# Nanobody variants against a bacterial VapC toxin

The target was a bacterial VapC family toxin from a type II toxin-antitoxin system.

Target sequence: MFLLDTNICIFLIKKKNQILIDKINKNYNKGIFISTLTLAELEFGIQNSEQKEKNRISLIEFLTIFDVLPFEERDTQAFGIIKADLRKSGNLISSIDALLAAQAISRNLIFITNNTKEFKRVKNLIFEDWSQ

Starting nanobody, numbered sequentially rather than by an antibody scheme: QLQLVESGGGLVQAGGSMRLSCAASGFTSFSLMGWHRQAPGKQRELVAKIFEDGSNDDDSVKGRFTISRDNTKNTVYLQMNSLKVEDTAVYYCAAFQIYGGKIGFYWGQGTQVTVSS

Computed backbone of the complex, before any changes:
């Protein structure tokens, strides 16, 4: 089962990567999740948009295809471990990215991202780049 | 020319049952079909979805609604039981297709469901 990062979700909504679309086609019934953290970022994008109604419909369509996975108390320990480990090595990533990685590790999900340089630094994270 | 046509809506008393149908006219199968609803003053929300292989989520409206599909007719059904006044909404059929590397999402016109107390 898979967890999409925010940028991958944006690419899918905009239909901006044929390789990514092909990967979704092969896997869409195998459990593809979107974090509530990503959903919060997408909701901000709607409110910051000049085309709120159009973007609302686009999000509704997108959320029909994929399931929303709440970030929960059980994910918080993994976040603490990841953040502390990255601090010790001087390899900062954003708090949102660390929270997403924590959720993927805590729930035994494969993390789907195009930002492999950043996420390879996270211990115990299994990730794939579906954009290439 | 793909069209999604809903039928089966109308007025029903609380506690009653109703079955919605949605026929897709066209020669293309869909990867996913489903139902959404939109109550007055609310956002459109997913009610139930079903994949081409028949797999679906089983927590549709706390188990009161059941989705099924007939792939030979490209038709999806929503069986609604133990209806409540808060189920009153316009119900929309939806279909999702990935075909030849292209993504399509399609909506029907909607059918009104009204649950009276």
């Amino acid at each position: 089962m898979f967890l999409l990062d925010t940028n991958i979700c944006i690419f899918l909504i905009k239909k901006k990567n044929q390789i990514l679309i092909d990967k979704i086609n092969k896997n869409y019934n195998k459990g593809i999740f979107i974090s509530t953290l990503t959903l919060a970022e997408l909701e901000f994008g709607i409110q910051n948009s000049e085309q709120k109604e159009k973007n609302r419909i686009s999000l509704i369509e997108f959320l029909t295809i994929f399931d929303v996975l709440p970030f929960e108390e059980r994910d918080t320990q993994a976040f603490g471990i990841i953040k502390a480990d990255l601090r010790k090595s001087g390899n900062l990533i954003s708090s949102i990215d660390a929270l997403l990685a924590a959720q993927a590790i805590s729930r035994n999900l494969i993390f789907i991202t195009n930002n492999t340089k950043e996420f390879k630094r996270v211990k115990n994270l299994i990730f794939e780049d579906w954009s290439q | 020319q793909l069209q999604l046509v809903e039928s089966g809506g109308g007025l029903v008393q609380a506690g009653g049952s109703m079955r919605l149908s949605c026929a897709a006219s066209g020669f293309t199968s869909f990867s996913l079909m489903g139902w959404h609803r939109q109550a007055p003053g609310k956002q459109r929300e997913l009610v139930a979805k079903i994949f081409e292989d028949g797999s679906n989520d089983d927590d549709s409206v706390k188990g009161r609604f059941t989705i099924s599909r007939d792939n030979t007719k490209n038709t999806v059904y929503l069986q609604m039981n133990s209806l409540k006044v808060e189920d009153t909404a316009v119900y929309y059929c939806a279909a999702f297709q990935i075909y030849g590397g292209k993504i399509g999402f399609y909506w029907g016109q909607g059918t009104q469901v009204t649950v009276s107390s």

Every structure and every effect on binding described here was predicted by a model, and none was measured.

## I98L

The first variant replaced I98 in CDR3, which rested against target N25, with leucine. Predicted binding was essentially unchanged, so the starting design remained the parent sequence. L98 kept N25 and also reached target Y28, suggesting that either aliphatic isomer could fill this space.

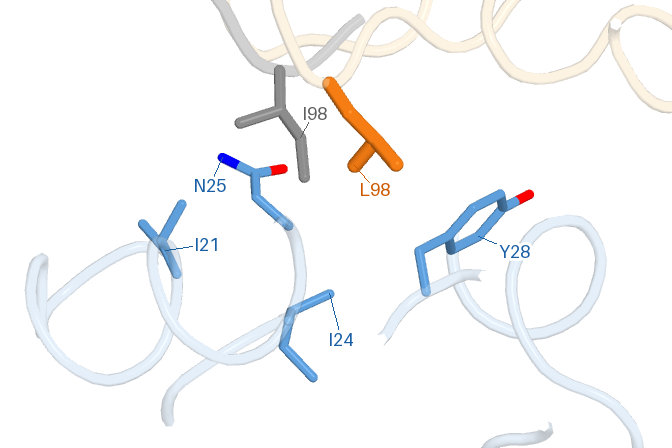
I98L is shown with the old side chain in gray, the new one in orange, and target I21, I24, N25 and Y28 in blue. Each close-up shows one of several predicted models, with close polar atoms joined by dashes; some don't hold up in repeat predictions, and the text doesn't count them.

## G101R

G101 in CDR3, whose backbone hydrogen-bonded to target Q18, became arginine. The model rated this variant level with the parent sequence, and it was not kept. R101 preserved the hydrogen bond, lay against Q18 and formed a salt bridge with target D22. The cost of desolvating and ordering a long, charged side chain may have offset these additions.

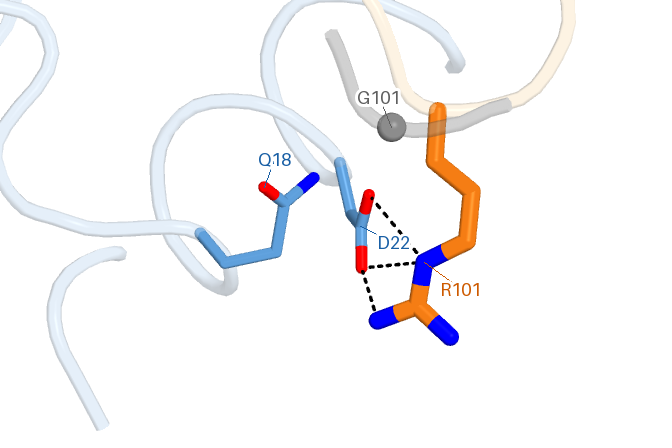
G101R is shown beside target Q18 and D22.

## L32N

Asparagine took the place of CDR1 residue L32, which contacted target T64. The result was a large predicted loss, and leucine stayed. The model could no longer place the nanobody reliably, so new contacts could not be assigned. Asparagine is close to leucine in size, but its amide was probably a poor substitute for a nonpolar surface.

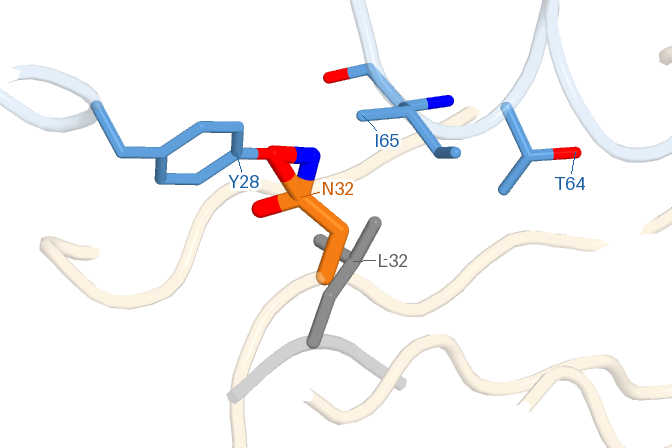
L32N appears with target Y28, T64 and I65.

## G101A

This change added a methyl group to binder G101, the backbone partner of target Q18. By the model, the variant was about as likely to bind as the parent sequence, which kept its glycine. A101 retained the hydrogen bond and also packed against Q18, while binder L46 lost contact with target T64. As with arginine, the side chain seemed to matter little to a contact made by the backbone.

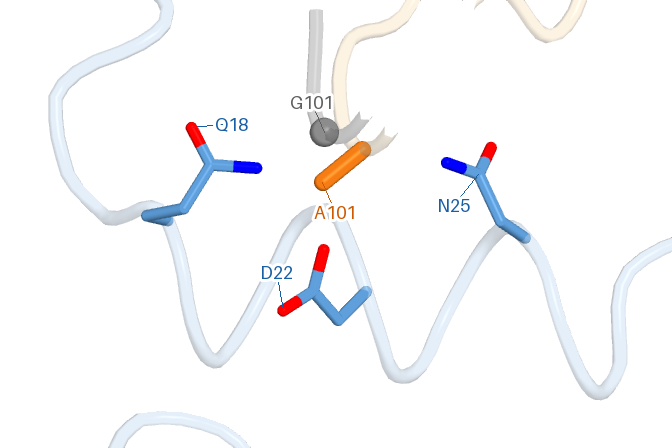
G101A is drawn near target Q18, D22 and N25.

## D53E

D53 in CDR2, which only grazed target N29, was lengthened to glutamate. The prediction hardly moved, and the change was set aside. E53 had no consistent target partner, and binder D57 no longer sat near the like charge of target D67. Position 53 was probably too peripheral for so conservative a change to matter.

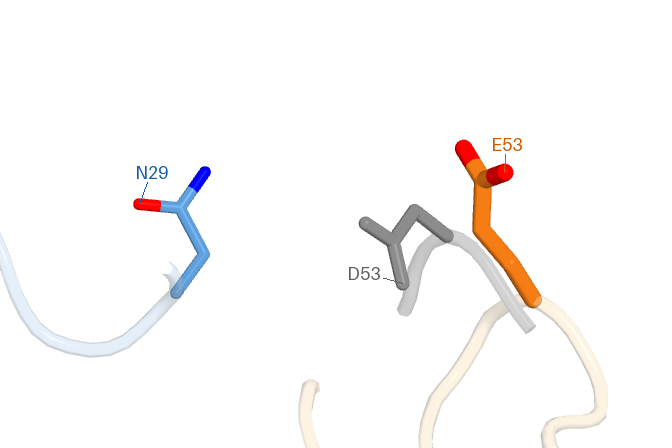
D53E is shown next to target N29.

## F105K

F105 in CDR3, whose ring lay against target E61 and T64, became lysine. This variant was far less likely to bind, by the model, and was dropped. No dependable binding geometry emerged. Although lysine could in principle pair with E61, the broad nonpolar face of the ring apparently suited this helix much better than a flexible, charged chain.

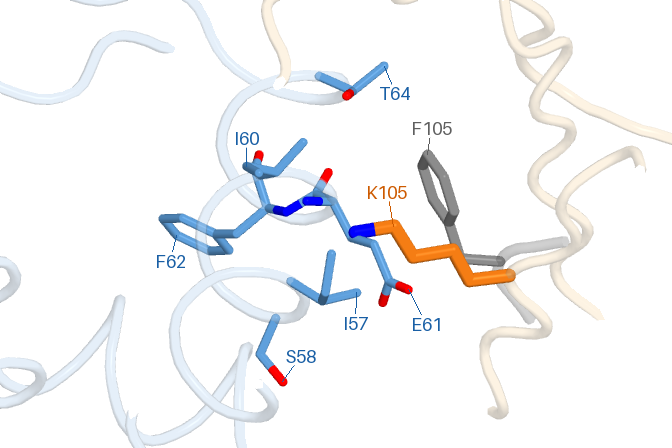
F105K is overlaid on the parent sequence's pose, among target residues including I60, E61 and T64.

## I98F and F105R

Two CDR3 residues changed together: I98, which touched target N25, became phenylalanine, and F105, which touched target E61 and T64, became arginine. A large predicted loss followed, and neither change was kept. The nanobody's placement was again uncertain. The lysine result made a positive charge in place of the ring at 105 a plausible cause, but the two changes were not separated.

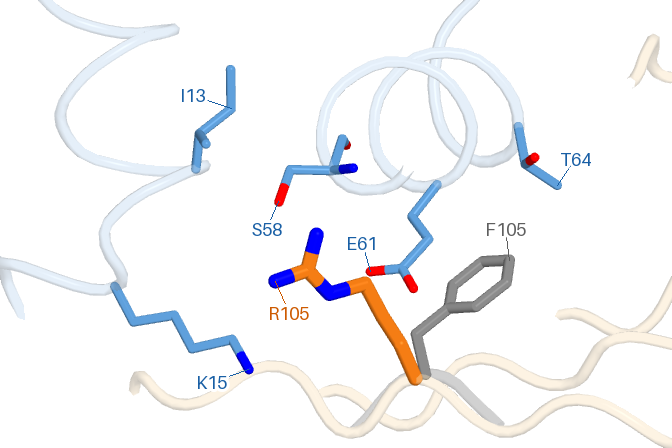
F105R is overlaid on the parent sequence's pose, with target residues including K15, E61 and T64.

## F96L

Leucine replaced F96, a CDR3 residue in contact with target I65. There was no appreciable predicted gain or loss, so phenylalanine remained. L96 still met I65, although binder G101 lost its hydrogen bond to target Q18. An aliphatic side chain of this length seemed sufficient for the hydrophobic contact.

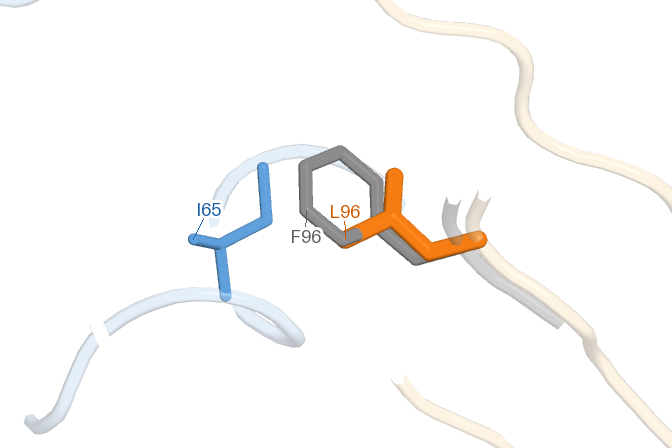
F96L is shown beside target I65.

## L32T

Binder L32, which leaned on target T64, was changed to threonine. The model judged the variant less likely to bind, and it was not carried forward. Its pose was too uncertain to describe contacts. Together with the asparagine result, this suggested that small polar residues could not replace leucine's hydrophobic packing.

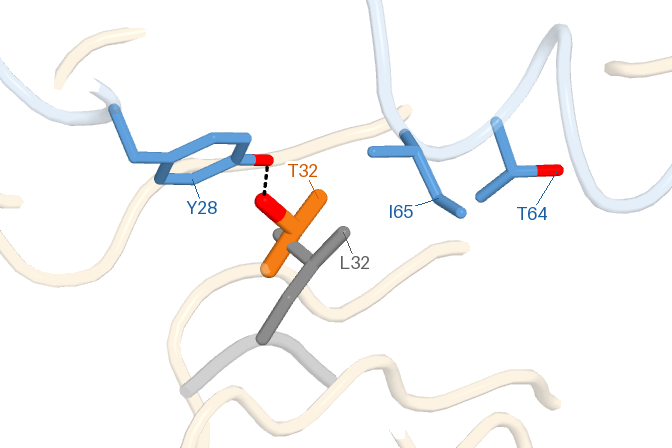
L32T is drawn with target Y28, T64 and I65.

## F51I and I103L

F51 in CDR2, which contacted target Y28 and N29, became isoleucine, while I103 in CDR3, which contacted target K15 and I21, became leucine. The pair brought a predicted gain, and this variant became the parent sequence.

I51 made no persistent target contact, and L103 kept only I21. Elsewhere, binder F96 now reached target Y28, and binder L46 lost target T64. Removing the ring at 51 may have let Y28 settle against F96, but the gain could not be assigned to either change alone.

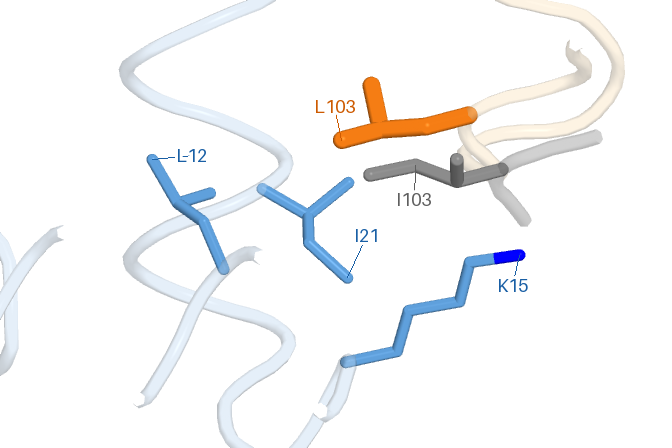
I103L appears with target L12, K15 and I21.

## F30I

F30 in CDR1, which had no stable contact with the target, was replaced by isoleucine. By the model, this variant was more likely to bind, and F30I joined the parent sequence. I30 had no regular target partner either, though binder K49 gained packing against target T64. Direct contacts did not explain the result, which may have reflected a shift in how CDR1 sat.

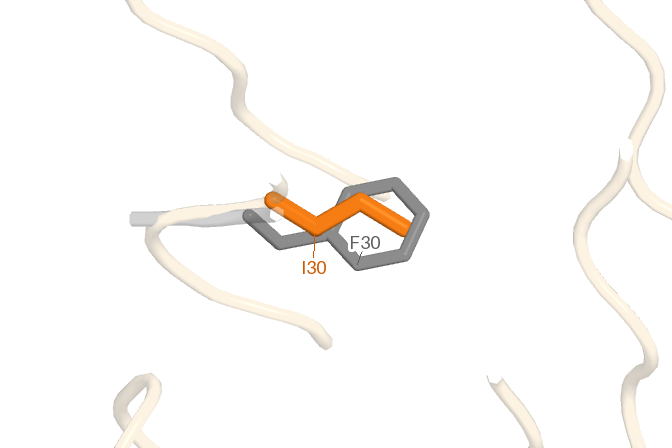
F30I is shown with no target residue close enough to draw.

## S31A

S31 in CDR1, which rested on target Y28, lost its hydroxyl in a change to alanine. Predicted binding held steady, and the parent sequence stayed as it was. A31 still touched Y28, implying that the hydroxyl had contributed little.

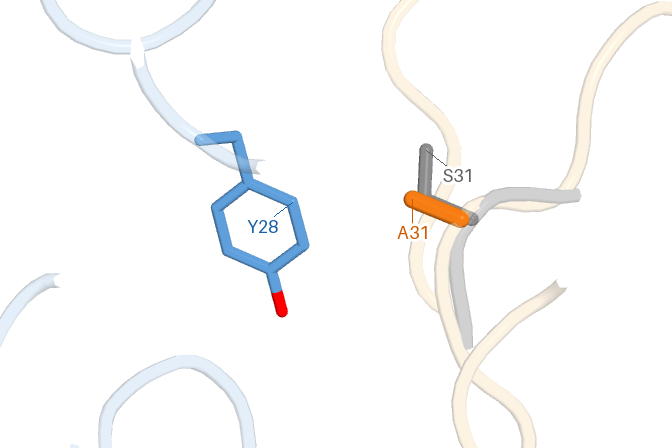
S31A is shown next to target Y28.

## S31M

The same binder serine, beside target Y28, was next changed to methionine. This gave a predicted gain, and M31 was carried forward. M31 kept the Y28 contact, while binder I98 left Y28 and picked up target I21 and I24. Since alanine had made no difference, the benefit probably came from methionine's longer nonpolar chain, which could cover more of the tyrosine ring and may have steered I98 toward the two isoleucines.

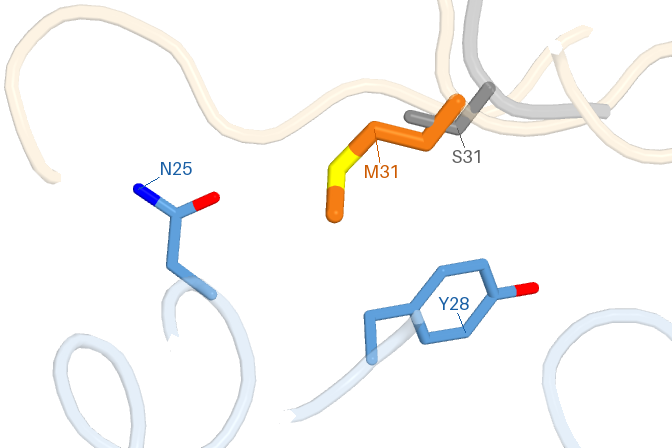
S31M is drawn with target N25 and Y28.

## L32Y and I98F

This variant put tyrosine at binder L32, which touched target T64, and phenylalanine at binder I98, which touched target I21, I24 and N25. The model found it far less likely to bind than the parent sequence, and both changes were discarded.

Y32 still met T64, and F98 kept I21 and N25 but lost I24. Binder K49 also lost a hydrogen bond to the backbone of target F66. One or both rings may have been too bulky for a close fit. Both variants containing I98F showed large predicted losses, but it was never tested alone.

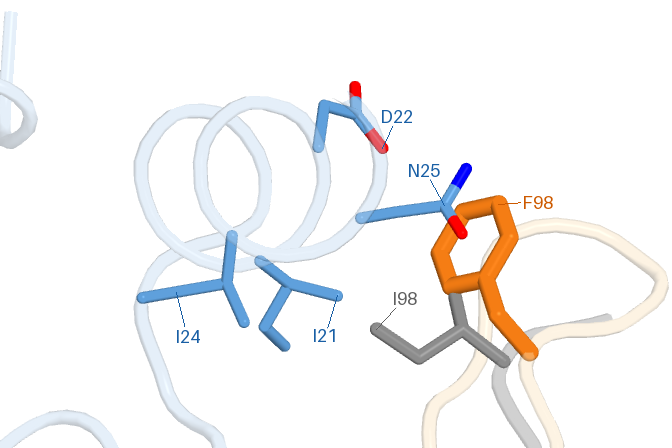
I98F is shown among target I21, D22, I24 and N25.

## F96M

Binder F96, by now in contact with both target Y28 and I65, became methionine. The prediction was comparable to that for the parent sequence, which was retained. M96 held both contacts and binder I51 gained one with Y28, so a long, flexible chain appeared able to stand in for the ring. Binder K49 again lost its bond to target F66, suggesting that this bond was not essential.

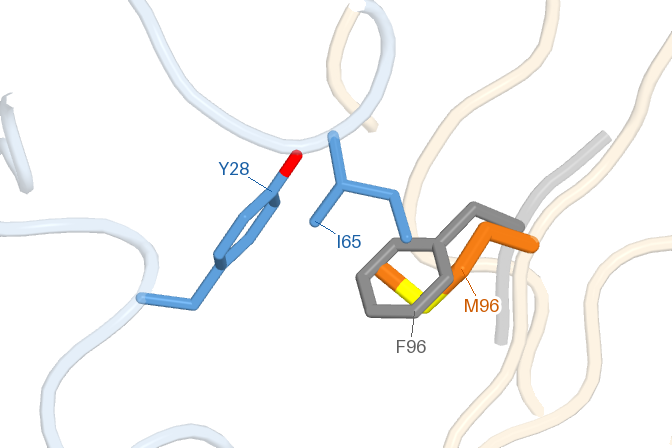
F96M appears with target Y28 and I65.

## F96V

Valine was then substituted for binder F96, the partner of target Y28 and I65. The outcome was a predicted loss, and F96 stayed.

V96 reached only I65, and the surrounding interface rearranged. Binder L32, K49 and I98 lost contacts with target T64, F66 and I24, respectively, while binder L46, I51 and L103 gained contacts with target T64, Y28 and I65. Methionine had been tolerated here, as had leucine in an earlier parent sequence, so valine's short, β-branched side chain probably filled the space too poorly.

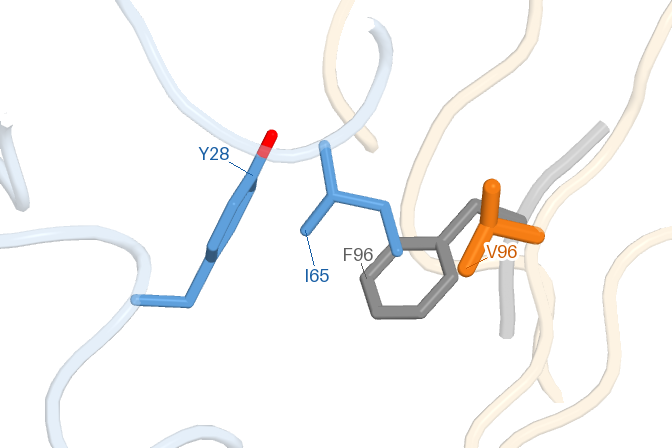
F96V is shown beside target Y28 and I65.

## The design with F30I, S31M, F51I and I103L

The best design of the series carried these four changes and was, by the model, far more likely to bind than the starting nanobody. Its interface was predicted with confidence.

Final sequence: QLQLVESGGGLVQAGGSMRLSCAASGFTSIMLMGWHRQAPGKQRELVAKIIEDGSNDDDSVKGRFTISRDNTKNTVYLQMNSLKVEDTAVYYCAAFQIYGGKLGFYWGQGTQVTVSS

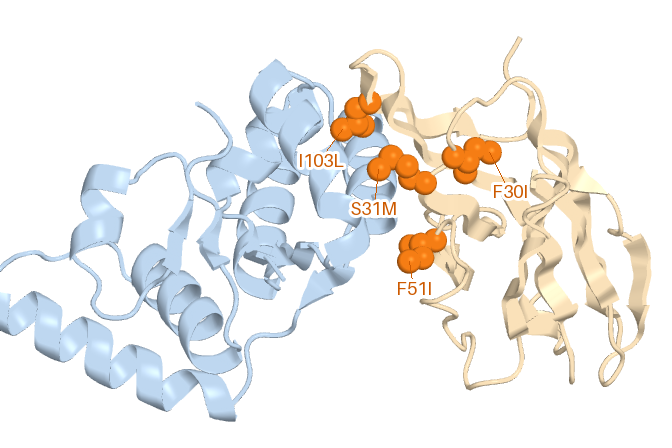
The whole final complex is shown with the target in pale blue, the binder in pale orange and the side chains that differ from the start as orange spheres.

## What the predictions favored

The modelled interface rested mainly on nonpolar side chains laid against two helical stretches of the target. Binder M31 and I98 together covered target I21, I24, N25 and Y28. Binder L32, F105 and W107 covered target I60, E61, T64 and I65, and binder F96 spanned the two stretches.

Polar contacts completed the site. Binder H36, W107 and the G101 backbone hydrogen-bonded to target T64, E61 and Q18, respectively. Binder K49 bonded to the target backbone at T64 and F66 and formed a salt bridge with target D67. H36, K49 and W107 were never varied, so their importance remained untested.

On the binder, the predictions favored methionine at 31, leucine at 32, phenylalanine at 105, isoleucine or leucine at 98, and a hydrophobic residue longer than valine at 96. They also favored I30 and the pairing of I51 with L103, possibly for indirect reasons. A longer acid at 53 or added contacts at 101, even a salt bridge, brought no predicted benefit. The changes to avoid, by the model, were small polar residues at 32, a positive charge at 105, valine at 96, and aromatic rings placed together at 32 and 98.